Researcher: The target is ATP synthase F1 subunit delta from Ruminococcus gauvreauii.

Target sequence: MTQTAINYARVLYELAIPGERIEETGELLDKEPLVLNALKSPVVHMEEKYRVIDRIFPTELHSFLKVVCSYGRVDELQEILREYRKYVHQRRQIVDAVIEYVTPPGEAQEEKICAFLKKKYHAKQVVLEKIRKPELIGGFVLHVKDEEYDWSLKGRLQQLEQKLTRR

Starting minibinder: GDEDFEELLEELRSLEKRFGSKERRIMRRMMRVVKRAARSVSEEDLEEMLSLLREFFREFSSSDSDDEDLEAVLAVMLRMVLLAFRRAR

Predicted starting complex, target first:
């Protein structure tokens, strides 16, 4: 992670390219290591690199990718895309959360969790990753940023045990 | 010491002649900001350059019929912004 990658990501964000084109570009770089290697190579003429970009990548990315190539920054391109995705989430007020569950939450329960997160974190959108954790016995645990909301049966039983309430 | 802004200004100026009034208006605004920022890049200069880049890309580069001149202008504007980031630290 470099300041250069952060700066390039901010520039990419300002181009307002549709997200699906950014995803397509990232997938191409991941699936085609020979393409990435050719764009990195100092022995490939710049004109040839530009022709590869024109043929393979979405039109909306052509100018940006050619500038990245011309400045010799292709080796940072995947980091630039990672920083871009982080910046998009920050700017669009998207909150990423992980829910650990025993039984998959129903639609109504998911809507309540998303509403809670939108209100708590002042977010316009929530992205939930769902992970099964049977050891919770029931309920769920919600992880958001550095906070944890433990609404599991395991957590409730531990709290009751501490208070030494009747069985 | 490095005269990259002056080279970029000349490139943009030479491309300006190939365009109509809509494109030229944005390009001229970018050249004015770059001339002002050439000695010292302020945060306000960076934000204005980013805004102009977005405006140009949104207005002129979403067409299926891209031409080489539009791509060249966008590339010059991208280089101007990236150089400004380097000069701002």
């Amino acid at each position: 992670m470099t300041q250069t990658a952060i700066n390039y990501a901010r520039v990419l964000y300002e181009l307002a390219i549709p997200g699906e084109r950014i995803e397509e570009t990232g997938e191409l770089l991941d699936k085609e290591p020979l393409v990435l290697n050719a764009l990195k190579s100092p022995v490939v003429h710049m004109e040839e690199k530009y022709r590869v970009i024109d043929r393979i990548f979405p039109t909306e990315l052509h100018s940006f990718l050619k500038v990245v190539c011309s400045y010799g920054r292709v080796d940072e391109l995947q980091e630039i895309l990672r920083e871009y995705r982080k910046y998009v989430h920050q700017r669009r007020q998207i909150v990423d959360a992980v829910i650990e569950y025993v039984t998959p939450p129903g639609e109504a329960q998911e809507e309540k969790i998303c509403a809670f997160l939108k209100k708590k974190y002042h977010a316009k959108q929530v992205v939930l990753e769902k992970i099964r954790k049977p050891e919770l016995i029931g309920g769920f645990v919600l992880h958001v940023k550095d906070e944890e909301y433990d609404w599991s049966l395991k957590g409730r039983l531990q709290q009751l045990e501490q208070k030494l309430t009747r069985r | 010491g490095d005269e990259d802004f002056e080279e970029l200004l000349e490139e943009l100026r030479s491309l300006e002649k190939r365009f109509g009034s809509k494109e030229r208006r944005i390009m001229r605004r970018m050249m004015r900001v770059v001339k002002r920022a050439a000695r010292s890049v302020s945060e306000e200069d960076l934000e204005e350059m980013l805004s102009l880049l977005r405006e140009f890309f949104r207005e002129f580069s979403s067409s299926d019929s891209d031409d080489e001149d539009l791509e060249a202008v966008l590339a010059v504007m991208l280089r101007m912004v990236l150089l400004a980031f380097r000069r701002a630290r």

Modeller: Every structure and binding outcome here is computed rather than measured.

Researcher: Can you tell me whether E47F+R79D+F85Q in the binder damages the interface?

Modeller: Yes, predicted binding suffers greatly. In the starting design, binder E47 forms a salt bridge with target R10, R79 lies against target V67 and Y71, and F85 covers target N7, R10 and V11. The variant has no reliable placement. It removes a charge pair, reverses a charge and loses a contacting ring, so no single substitution can be blamed.

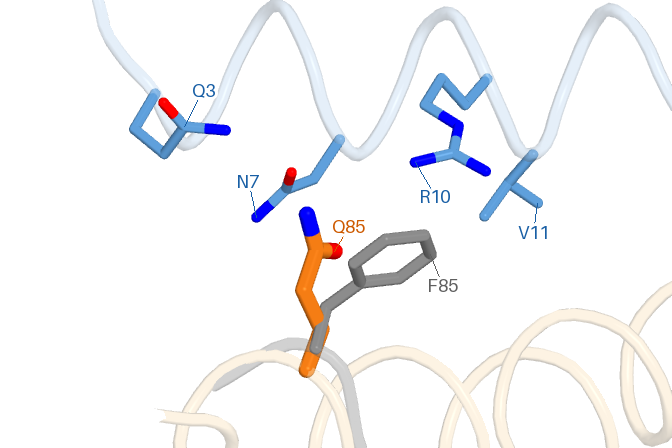
F85Q laid onto the earlier pose near target N7, R10 and V11, with the old side chain gray, the new one orange and target residues blue. These views use one predicted model apiece and draw its polar contacts as dashes; only those that persist from model to model count as bonds in the text.

Researcher: Would you classify R79K as affinity-enhancing, affinity-reducing or neutral?

Modeller: Affinity-enhancing in the prediction, and it becomes the running best. Lysine keeps the positive charge and rests against target V67 and Y71, as arginine does. Its slimmer tip may fit more easily, but the unchanged contacts don't explain the gain.

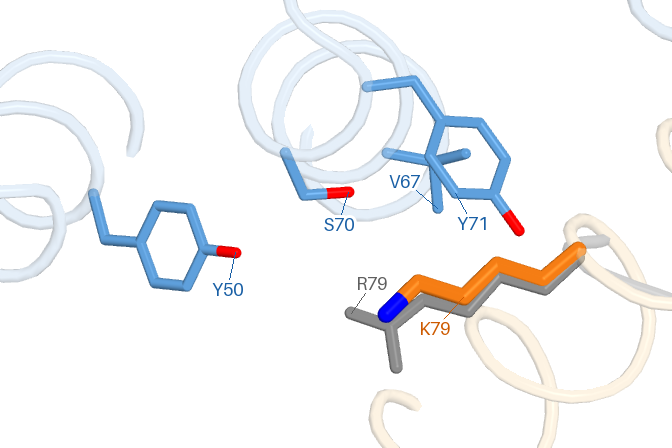
R79K beside target V67, S70 and Y71.

Researcher: Should L53N go forward into affinity maturation?

Modeller: No, it is predicted to undermine binding severely. Binder L53, on helix 3, meets target L15, and with asparagine no dependable complex emerges. A shorter, polar amide is probably a poor partner for that leucine.

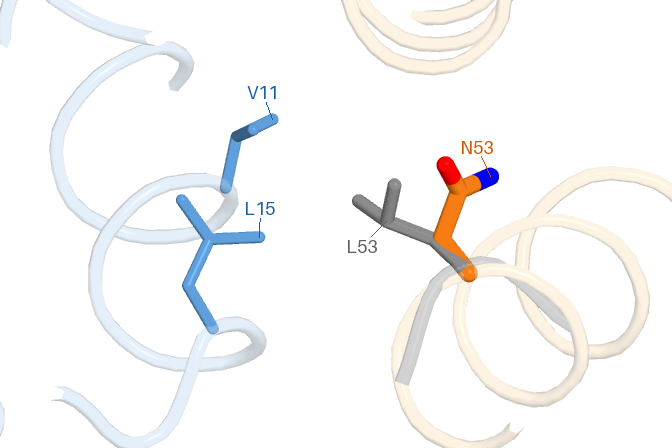
L53N laid onto the earlier pose, with target V11 and L15.

Researcher: Does F85W harm the interface?

Modeller: Yes, modelled binding falls sharply. Binder F85, on helix 4, sits against target N7, R10 and V11, whereas the tryptophan variant cannot be placed with confidence. Both side chains are aromatic, so I suspect the larger ring system doesn't fit.

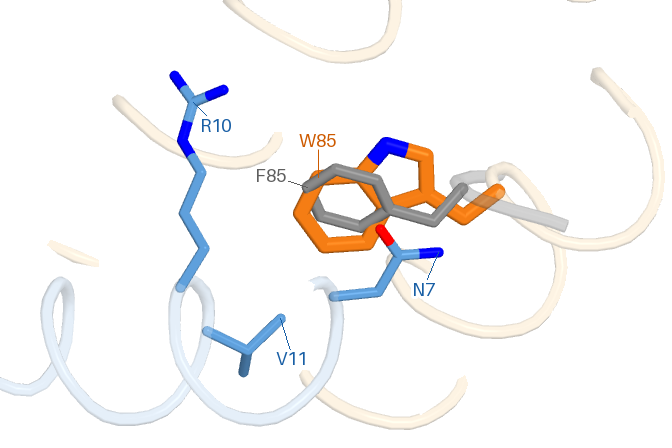
F85W with target N7, R10 and V11.

Researcher: How would you classify D66Q+L78Q?

Modeller: Strongly affinity-reducing, as computed. Binder D66 is in a loop with no lasting target contact, while L78 on helix 4 nestles against target L15, S63 and V67. The variant's position is uncertain. Burying a polar glutamine in that largely nonpolar patch is the likelier cause, though the pair doesn't isolate it.

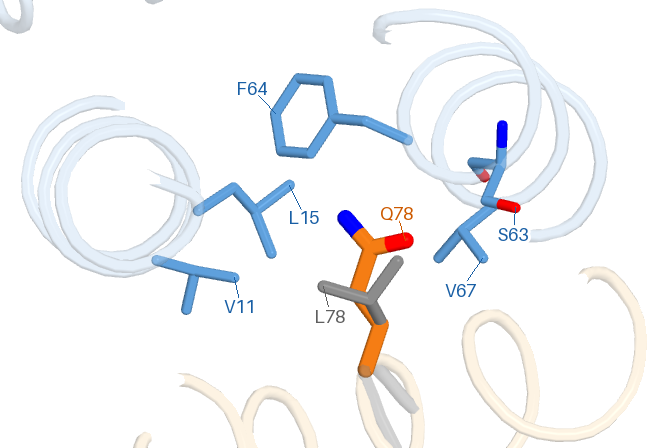
L78Q laid onto the earlier pose, among target V11, L15, S63, F64 and V67.

Researcher: Is F57Y+L74I worth carrying forward?

Modeller: Yes, it boosts predicted binding, and both join R79K in the running best. Binder F57 touches target L15 and I17. Tyrosine keeps L15, loses I17 and adds a hydrogen bond to the backbone of target E60, something its hydroxyl is suited to. At binder position 74, isoleucine meets target S63 just as leucine does. Either substitution could supply the gain.

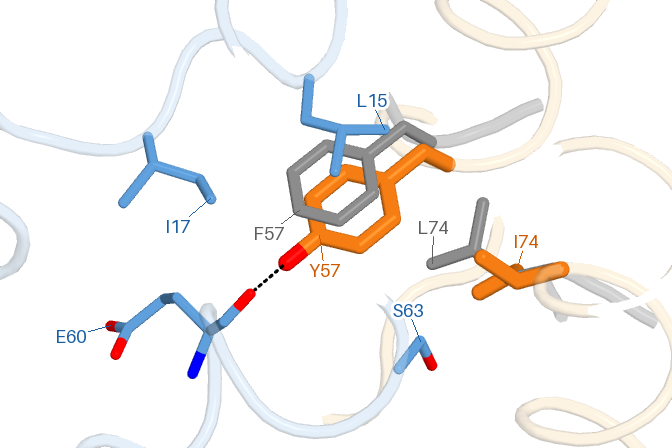
F57Y+L74I with target L15, I17, E60 and S63.

Researcher: Would E47L damage the interface?

Modeller: Yes, binding is expected to suffer badly. The salt bridge from binder E47 to target R10 disappears, and leucine only grazes that arginine. Binder Y57 picks up contact with target I17, but that doesn't compensate. The charge pair appears to matter a great deal.

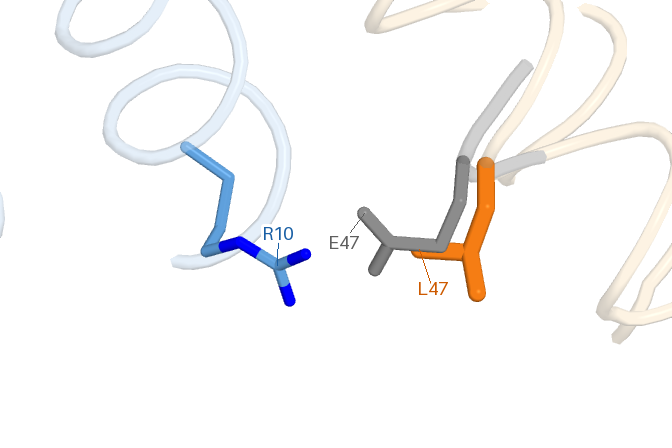
E47L next to target R10.

Researcher: How does L53N classify on the present running best?

Modeller: Again strongly affinity-reducing in the prediction. Binder L53 still leans on target L15, and asparagine again leaves no trustworthy binding arrangement. The substitutions at binder positions 57 and 74 apparently don't make this hydrophobic contact dispensable.

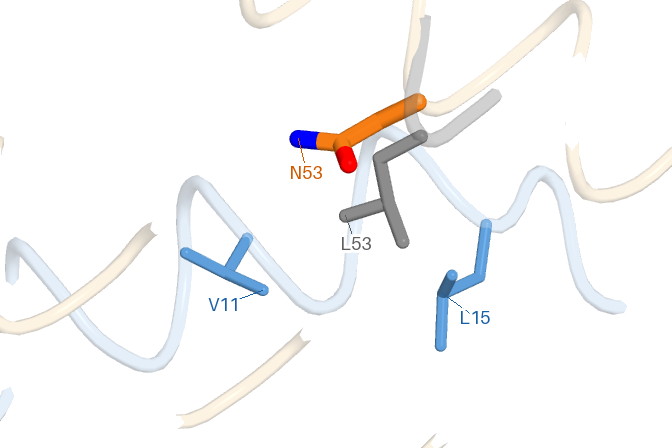
L53N overlaid on the earlier pose beside target V11 and L15.

Researcher: Should D66N+K79L go into affinity maturation?

Modeller: No, modelled binding is much weaker. Binder D66 only brushes target T59 and H62, while K79 lies along target V67 and Y71. The variant finds no convincing placement. Branched leucine may be a poor replacement for a long, flexible, charged chain, but the loop substitution could also contribute.

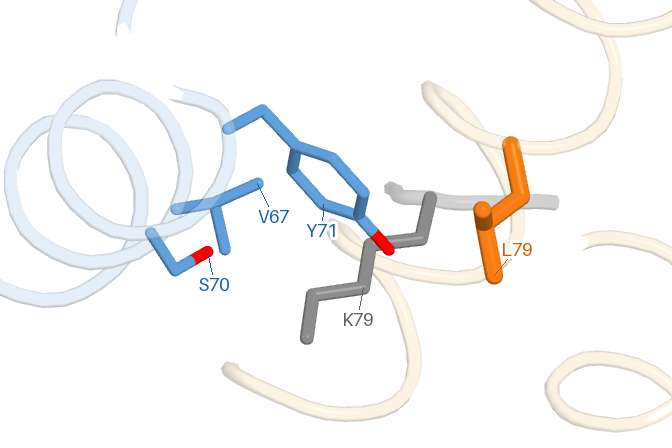
K79L with target V67, S70 and Y71.

Researcher: Is L53R+L82I harmful to the interface?

Modeller: Yes, predicted binding drops steeply. Binder L53 contacts target L15, and L82 fits among target Y8, V11 and Y71. The new contacts are too uncertain to read. Arginine brings charge to a nonpolar contact, and isoleucine moves the branch closer to the backbone; either might spoil the fit.

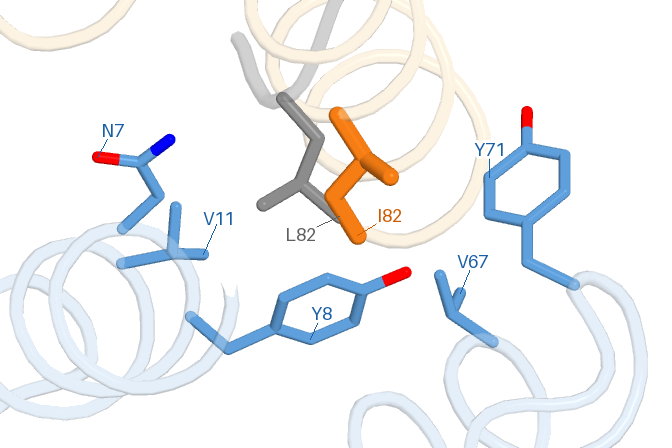
L82I among target N7, Y8, V11 and Y71.

Researcher: Is E3T+I74H enhancing, reducing or neutral?

Modeller: Affinity-reducing, as modelled. Binder E3, in a loop, hydrogen-bonds to target Y71, whereas the shorter threonine makes no consistent contact. Histidine scarcely reaches target S63, where binder I74 rests, and binder V81 loses its contact with target V11. Several contacts loosen together, so the cost can't be assigned to one.

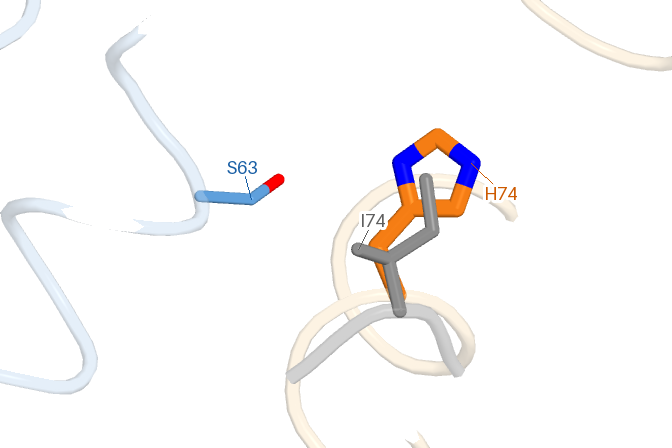
I74H beside target S63.

Researcher: Does E3W+R54Y belong in affinity maturation?

Modeller: No, it is expected to weaken binding greatly. It replaces binder E3, which hydrogen-bonds to target Y71, and binder R54, which lies against target E14. No credible complex results. Bulky aromatics may suit these polar contacts poorly, though the two effects can't be separated.

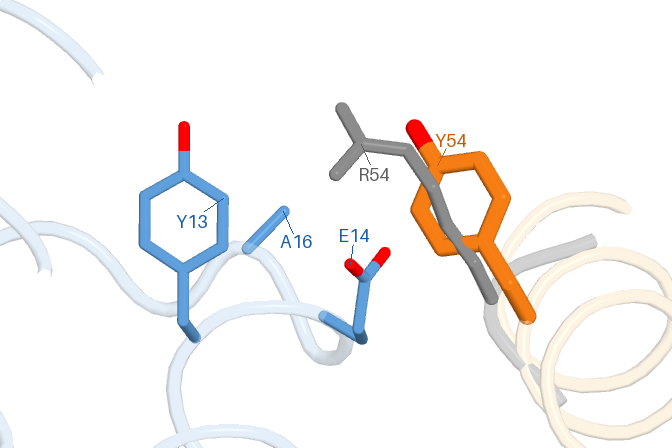
R54Y near target Y13, E14 and A16.

Researcher: Can you tell me whether L78M damages the interface?

Modeller: No, it benefits predicted binding and enters the running best. Binder L78 touches target V11, L15, S63, F64 and V67. Methionine keeps all but L15, and binder F85 loses target V11. The contacts alone don't explain the improvement; perhaps an unbranched, flexible chain follows this hydrophobic surface with less strain.

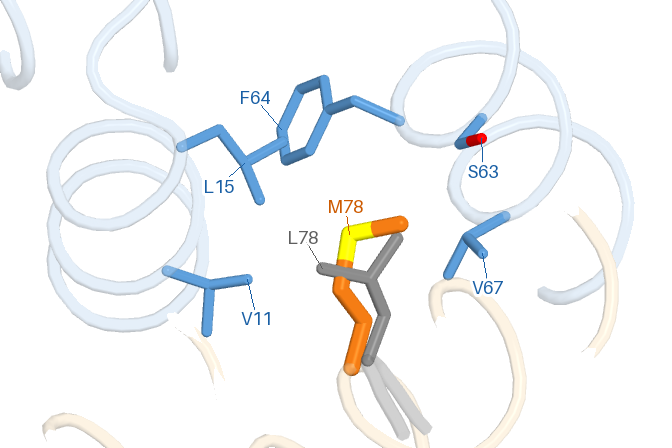
L78M among target V11, L15, S63, F64 and V67.

Researcher: Which class does L53I+Y57A+L82R fall into?

Modeller: Affinity-reducing, by a wide computed margin. Binder L53 and Y57 both cover target L15, and L82 sits among target Y8, V11 and Y71. The variant has no well-defined docking position. Thinning the cover over target L15 and pushing a charge into the nonpolar site are both plausible causes.

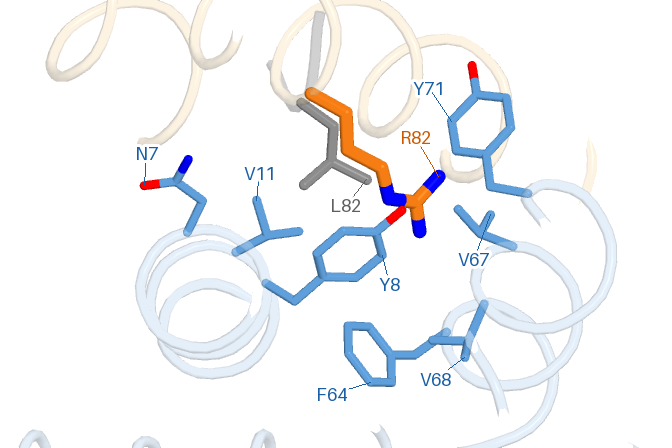
L82R laid onto the earlier pose, with target Y8, V11, V67 and Y71.

Researcher: Should R54Q be taken forward?

Modeller: No, it lowers predicted binding. Glutamine still touches target E14 but, being neutral, cannot keep the salt bridge that binder R54 makes. That suggests the positive charge contributes something beyond simple contact.

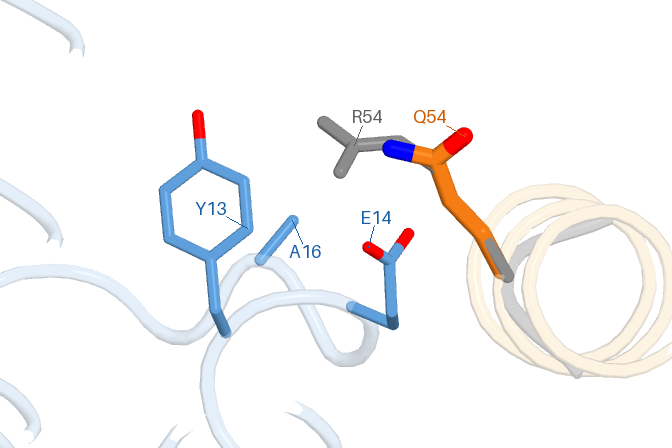
R54Q with target Y13, E14 and A16.

Researcher: Does A75F hurt the interface?

Modeller: No, modelled binding holds about level, and the running best keeps alanine. Binder A75 hardly reaches target V67, while phenylalanine meets target Y50, K66 and V67, and binder K79 gains a backbone hydrogen bond with target Y71. However, binder E71 loses its packing against target S63 and K66, and binder R86 approaches the like-charged target R73. Gains and losses may cancel.

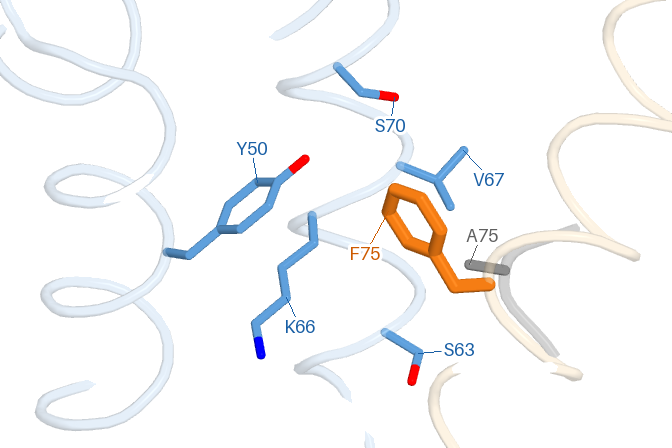
A75F beside target Y50, K66 and V67.

Researcher: How would you classify S61V+F85M+R89Q?

Modeller: Affinity-enhancing by prediction, so all three are kept. Binder F85 now contacts target N7 and R10, and methionine reaches target V11 as well. At the binder's tail, R89 has no stable contact, whereas glutamine rests on target Q3 and hydrogen-bonds to target N7. Binder position 61 makes no steady contact either way. The added contacts could explain the gain, but no substitution earns the credit alone.

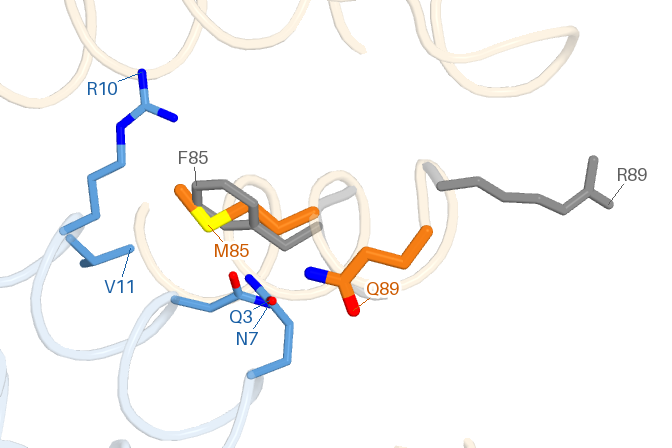
F85M+R89Q with target Q3, N7, R10 and V11.

Researcher: Should E43A+K79Y+L82Y go into affinity maturation?

Modeller: No, predicted binding deteriorates severely. Binder E43 has no persistent target contact, but K79 meets target V67 and Y71, and L82 meets target N7, Y8, V11 and Y71. The variant can't be positioned reliably. Two tyrosines a helical turn apart may crowd target Y71, though none of the substitutions is isolated.

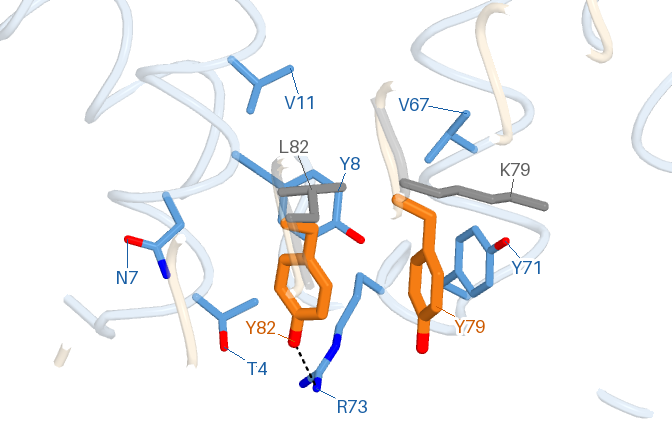
K79Y+L82Y near target N7, Y8, V11, V67 and Y71.

Researcher: Which design comes out best overall?

Modeller: The one carrying F57Y+S61V+L74I+L78M+R79K+F85M+R89Q. It is predicted to bind far better than the starting design, and its interface is modelled with confidence.

Final sequence: GDEDFEELLEELRSLEKRFGSKERRIMRRMMRVVKRAARSVSEEDLEEMLSLLREFYREFVSSDSDDEDLEAVIAVMMKMVLLAMRRAQ

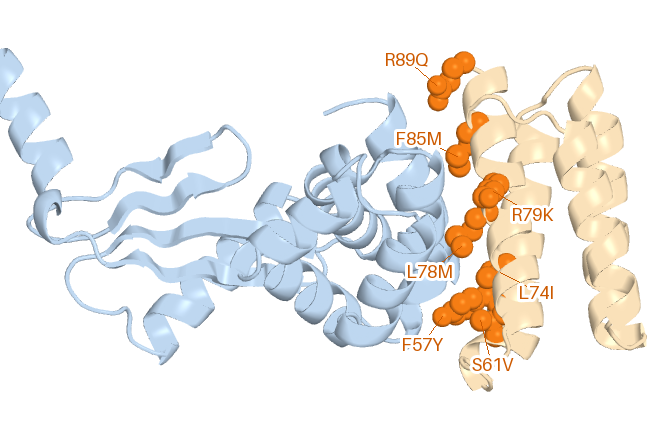
The final complex, with the target pale blue, the binder pale orange and side chains that differ from the start as orange spheres.

Researcher: What does this target want from a binder?

Modeller: The predictions favor a hydrophobic center of medium-sized side chains. On binder helix 4, M78, V81, L82 and M85 surround target V11, with M78 extending to target F64 and V67, and L82 to target Y8 and Y71. Beside them, lysine is preferred to arginine at binder position 79. On helix 3, binder L53 and Y57 cover target L15.

Around that center they favor complementary charges, with an acid at binder position 47 for target R10 and a base at 54 for target E14, each supported by a single substitution. Binder E71 also pairs with target K66, while binder E3 and Q89 hydrogen-bond to target Y71 and N7 respectively, though their separate contributions are unknown.

They disfavor removing the charge at binder position 47 or 54, a polar amide at 53 and tryptophan's bulk at 85. Glutamine at 78 and replacements for L82 also look risky, but appear only in combinations. Adding contacts, as phenylalanine does at 75, need not improve predicted binding when neighboring ones are lost.